The target is a MORN repeat variant from Pseudomonadota.

Target sequence: MQGKTRYANGQPVFRQEDELLTYYFKTGLKKAQGRSVAGVMQGEWLFWRETGELWQIGHFRDGVKHGDWLRLARDGSVEKRETFAEGKAVRGAAP

Starting minibinder sequence: MRLSRRQRRIVRRQIRRVRRLIRLARQVEREYGDVEEDLFMGLMYQAMAQLPPAEQEELAGVSILLYQNREQAEAYLNQLQESLRRSQ

Co-folded model of the target and the binder:
Amino acid sequence: MQGKTRYANGQPVFRQEDELLTYYFKTGLKKAQGRSVAGVMQGEWLFWRETGELWQIGHFRDGVKHGDWLRLARDGSVEKRETFAEGKAVRGAAP
Amino acid sequence: MRLSRRQRRIVRRQIRRVRRLIRLARQVEREYGDVEEDLFMGLMYQAMAQLPPAEQEELAGVSILLYQNREQAEAYLNQLQESLRRSQ
């Protein structure tokens, strides 16, 4: 990996292990994680709040939002659900 | 790892999107200084809402990874650029 990959405090900004790409908060906790191939996000991705709770679950295809995206409340309940095609929210299709 | 022509087009388009996000992040930083991540994210959403609708849609597909941390956006940009260099 070329370029800067660490915060000023020494913590990694991201780590790529095979196809698994993980981004971190400055605290070292996971911020986002999912599959990345040649820098292009694919498939299911998980996102966490700085306090450690799951924040969003979604999918990418060819680097943009695709399929179902869920935003979770701190107690784990679903606050919002959206569906995307080619990075754009899809109108008219309700779960 | 060798990329197909289709894959290279996808990567180039992603590079354009991420560069736009980085420019927007720099604008927010110039206007408001170095602020905490939650506030920065709110300011980024506010700035995006002022863009033309087509541009808002173009950026929405990548925004969740990159709004809170310009360093992460720049790291992602470097990964995308390296993928193109390796494929040539």

Every structure and outcome here is predicted, and none comes from measurement.

Round 1. I need a binder at least as good as the starting design. Does the A60E, I64Y variant clear that bar?

Result: No, it is predicted to fall short. Binder Ile64 rests against target Phe47 and Trp69, whereas Tyr64 trades Trp69 for Met41 and Phe60, perhaps because its ring needs more room. Binder Glu60 only grazes the target. The starting design remains the current lead.

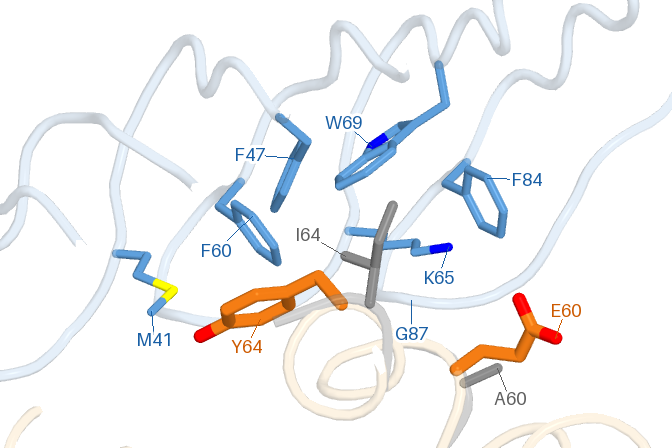
I64Y and A60E near target Phe47, Lys65 and Trp69, with old side chains gray, new ones orange and target residues blue. Throughout, dashed lines are the polar contacts of just the one model drawn; the text goes by what most predictions agree on, which may be fewer bonds.

Round 2. What happens to binding when the binder carries L39D and Y67N?

Result: Predicted binding improves, and both edits are kept. Binder position 39 has no lasting target contact before or after, and Asn67 merely brushes target Lys31. The contacts do not explain the gain.

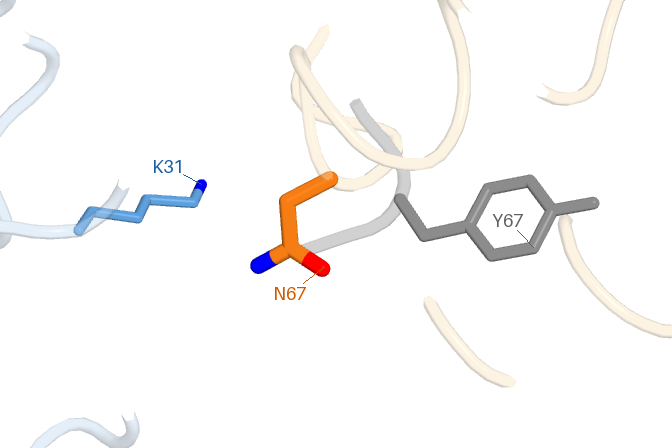
Y67N beside target Lys31.

Round 3. After E57L and A60E, does the binder attach better than before?

Result: Yes, it is predicted to attach better and becomes the current lead. Binder Glu60 lies against target Lys65 and forms a salt bridge that alanine cannot, a plausible source of the gain. Binder Leu57 keeps the contact with target Lys88, and Leu66 gains a backbone hydrogen bond to target Lys31. That A60E is tolerated here suggests I64Y is the trouble in round 1.

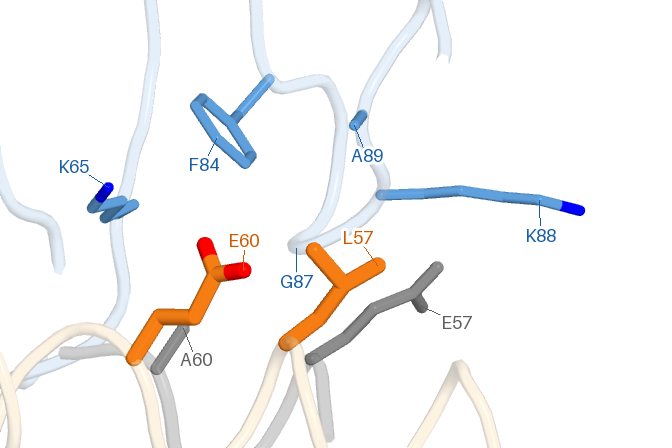
E57L and A60E with target Lys65, Phe84 and Lys88.

Round 4. Do A75E and Q79S improve recognition of the target?

Result: No, predicted recognition is about the same, and neither is kept. Both binder positions leave target Phe14: Glu75 hydrogen-bonds to the backbone of target Lys4, and Ser79 meets target Met1. These new contacts may offset losses, which include binder Ile64's contact with target Trp69.

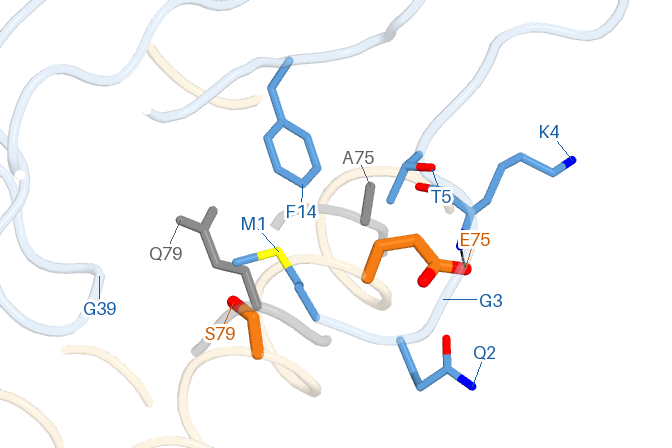
A75E and Q79S with target Met1, Lys4 and Phe14.

Round 5. Is the R17M, E37Q variant at least as good as the current lead?

Result: No, it falls far short in the prediction. Binder Met17 loses arginine's hydrogen bond to the backbone of target Asp62, and neutral Gln37 loses the salt bridge to target Lys26. The binder also shifts on the target, suggesting that one or both polar links help position it.

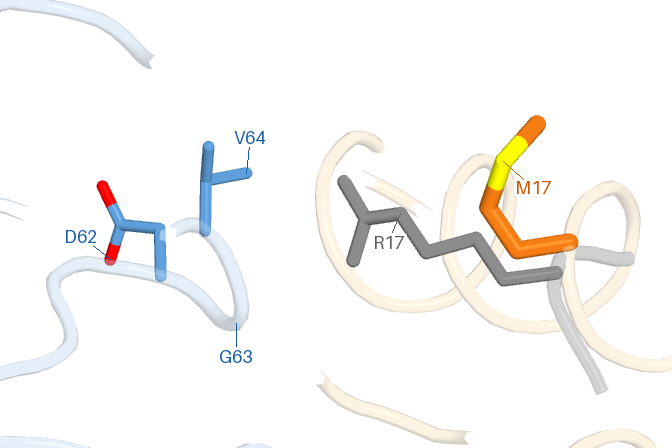
R17M beside target Asp62, Gly63 and Val64.

Round 6. What happens to binding with I10Y and V62K?

Result: Predicted binding deteriorates sharply, and the binder cannot be placed reliably. In the current lead, Ile10 nestles against target Val40 and Asp62, while binder Val62 skims target Met41. Tyrosine may crowd the first spot, or lysine may bring charge too near a nonpolar surface.

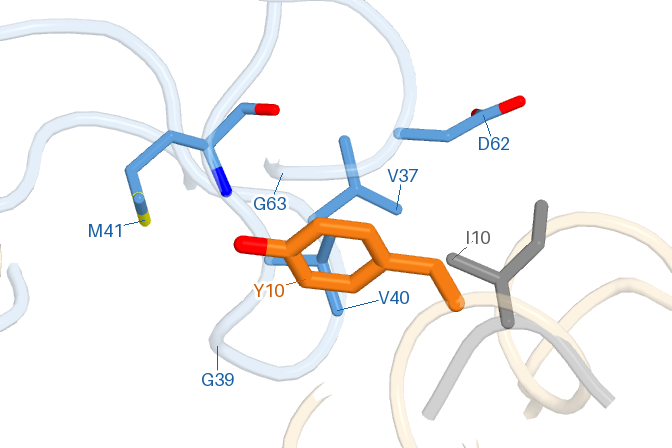
I10Y, overlaid on the earlier design's pose, near target Val40, Met41 and Asp62.

Round 7. Could you say whether the binder attaches better after R6A and Y76R?

Result: No, it is predicted to attach far less well, with no trustworthy bound arrangement. Alanine cannot make binder Arg6's salt bridge to target Asp62. Binder Tyr76 covers target Tyr23 and Gly39 and hydrogen-bonds to the latter's backbone, a fit that flexible, charged arginine probably cannot copy. Either edit could be responsible.

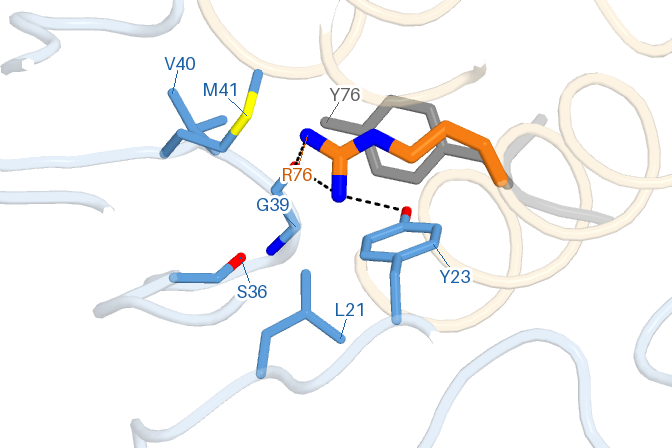
Y76R among target Tyr23, Gly39 and Met41.

Round 8. Do E74Y and Q79M confer improved recognition?

Result: Yes, predicted recognition improves, and both join the current lead. Binder Met79 gives up glutamine's hydrogen bond to target Gln16 but keeps target Phe14 and adds Leu21 and Gly39, a largely nonpolar patch that should suit methionine. Binder Leu65 and Glu71 gain hydrogen bonds to target Lys31 and Ala8, respectively. Binder Tyr74 makes no persistent contact, so Q79M seems the likelier cause, though it is not tested alone.

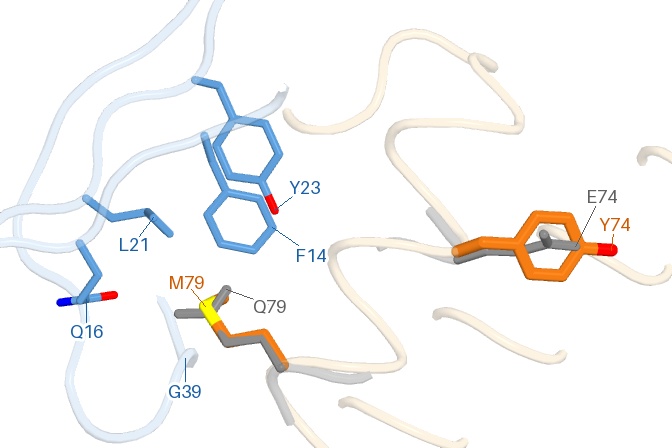
Q79M and E74Y with target Phe14, Gln16 and Leu21.

Round 9. Does the A47F, Q68F variant measure up to the current lead?

Result: Yes, it is predicted to roughly match it, but is not adopted. Neither binder position engages the target before or after, so the added rings apparently find nothing to cover.

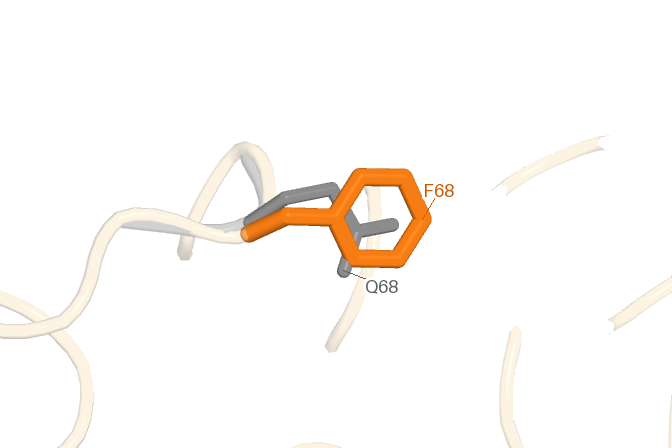
Q68F, with no target residue close enough to draw.

Round 10. How does binding respond to V62L and A73L?

Result: Binding is expected to stay level, and the current lead stands. The longer binder Leu62 settles onto target Met41, while Leu73 stays off the target. Binder Glu71 loses its links to target Tyr7, Ala8 and Lys26, and binder Glu37 takes over the Lys26 salt bridge. Gains and losses may cancel.

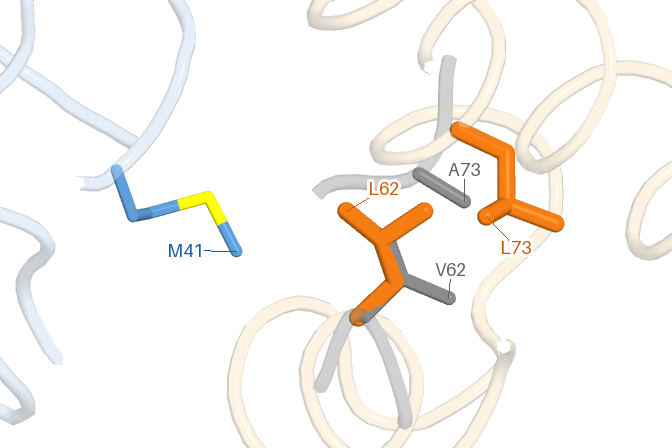
V62L and A73L with target Met41.

Round 11. Does the binder attach better after V11S and L57K?

Result: No, modelled attachment is far worse, and the binder's placement becomes uncertain. In the current lead, Leu57 leans on target Phe84 and Lys88, so a lysine there may meet like-charge repulsion. Binder Val11 only grazes target Ala38 and Val40, but serine could weaken the binder's first helix.

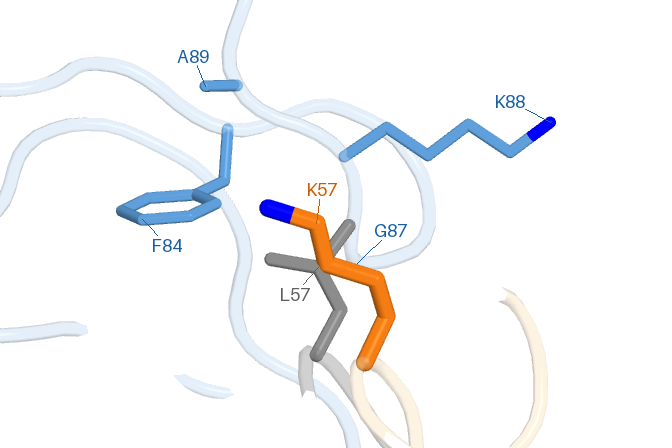
L57K beside target Phe84 and Lys88.

Round 12. Do M41E and Q68F improve recognition?

Result: No, computed recognition is essentially unaffected, and both are dropped. Neither binder position holds a contact with the target in either form, which fits the level outcome with Q68F in round 9.

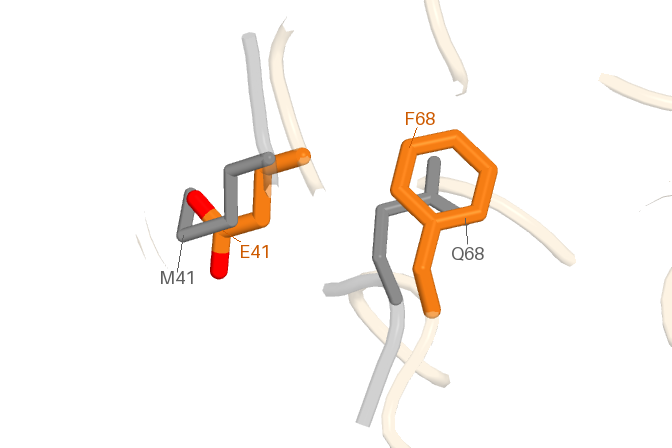
Q68F and M41E, with no target residue near enough to show.

Round 13. Does the R17K, Q72L variant clear the bar set by the current lead?

Result: No, it is predicted to fall short. Binder Gln72 hydrogen-bonds to target Tyr7, Lys31 and the backbone of Tyr24; leucine keeps much of the packing but cannot make those bonds. Binder Lys17 retains arginine's charge yet loses its bond to the backbone of target Asp62. Either loss could matter.

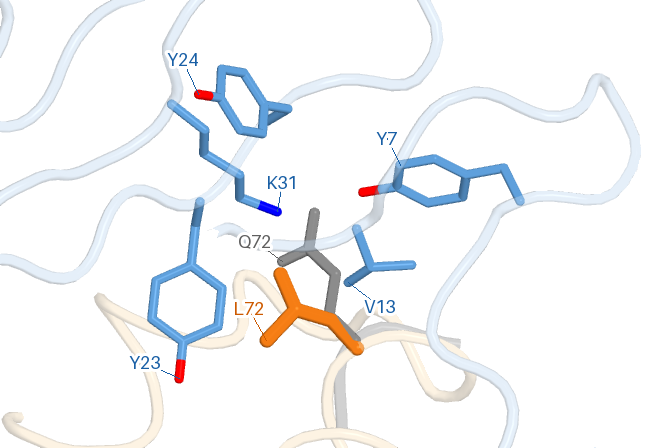
Q72L among target Tyr7, Tyr23, Tyr24 and Lys31.

Round 14. What happens to binding when the binder carries N78D and S83E?

Result: Predicted binding stays level, so neither is kept. Binder Asp78 picks up a contact with target Gly3. Binder Glu83 still touches target Ala38 but lacks serine's hydrogen bond to its backbone, apparently an even trade.

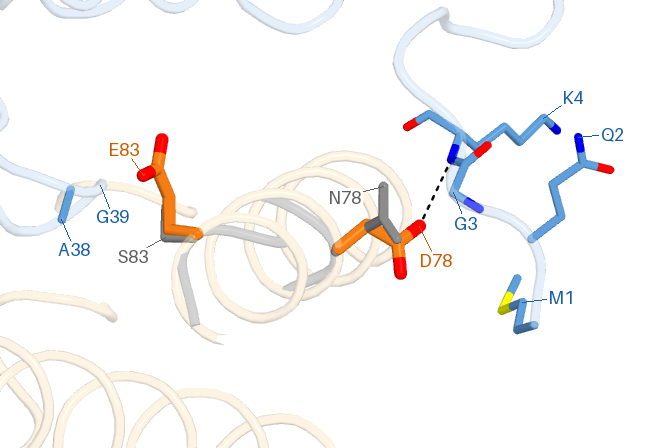
N78D and S83E with target Gly3 and Ala38.

Round 15. After R6Y and V62A, does the binder attach better?

Result: No, it is predicted to attach about as before, and the current lead stays. Binder Tyr6 replaces the salt bridge to target Asp62 with a hydrogen bond and packing, so a charge seems unnecessary there. Binder Ala62, like valine, hardly reaches target Met41.

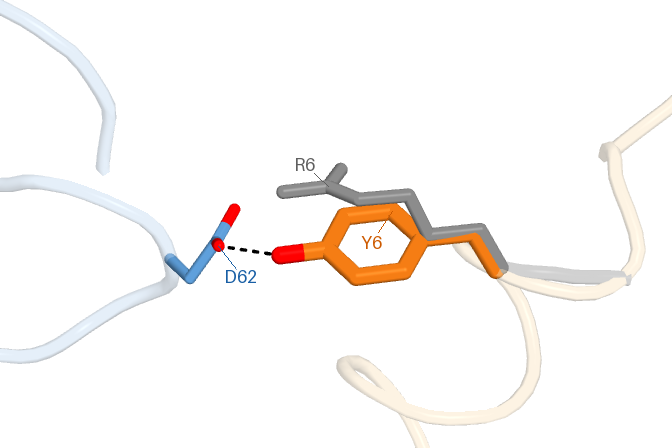
R6Y beside target Asp62.

Round 16. Do R17G and N78L confer improved recognition?

Result: No, predicted recognition worsens greatly, and no dependable complex emerges. Glycine removes the binder side chain that bonds to the backbone of target Asp62, and it tends to loosen helices. Binder Asn78 has no lasting contact in the current lead, so R17G is the stronger suspect, though unproven.

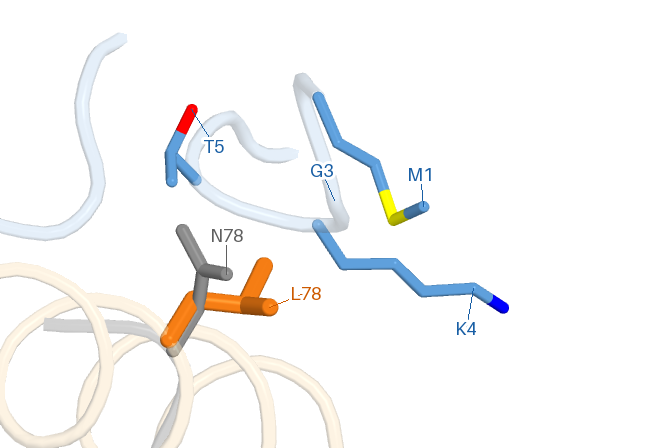
N78L near target Met1, Gly3 and Lys4.

The best design overall comes from round 8 and carries L39D, E57L, A60E, Y67N, E74Y and Q79M. It is predicted to bind far better than the start, with a confidently modelled interface.

Final sequence: MRLSRRQRRIVRRQIRRVRRLIRLARQVEREYGDVEEDDFMGLMYQAMAQLPPAEQLELEGVSILLNQNREQAYAYLNMLQESLRRSQ

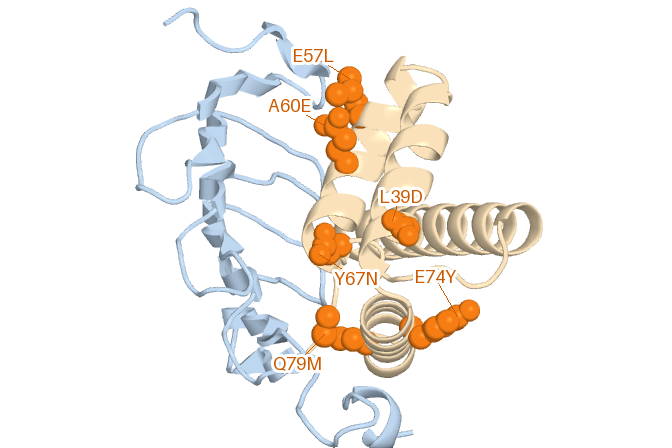
The whole final complex, with the target pale blue, the binder pale orange and side chains that differ from the start as orange spheres.

What does this target want from a binder?

The predictions favor nonpolar side chains against the target's strands. Binder Ile64 sits on target Phe47 and Trp69, binder Leu65 on target Tyr23 and Trp45, binder Leu57 on target Phe84, and binder Met79 on target Phe14 and Leu21. Binder Ile10 and Tyr76 cover the target loop around Gly39 and Val40.

Around this packing, they favor well-placed polar groups: an acid at binder position 60 for target Lys65, glutamine at 72 for target Tyr7, Tyr24 and Lys31, and arginine at 17 for the backbone of target Asp62. Binder position 6 appears to accept arginine or tyrosine, and 62 accepts alanine, valine or leucine.

Because the edits come in pairs, individual blame is inferred. Still, the predictions argue against replacing binder Arg17 or Gln72, putting bulky rings at 10 or 64, or adding positive charge at 57, 62 or 76. Extra hydrophobic bulk at binder positions 47, 68 and 73, which make no lasting target contact, brings no predicted gain.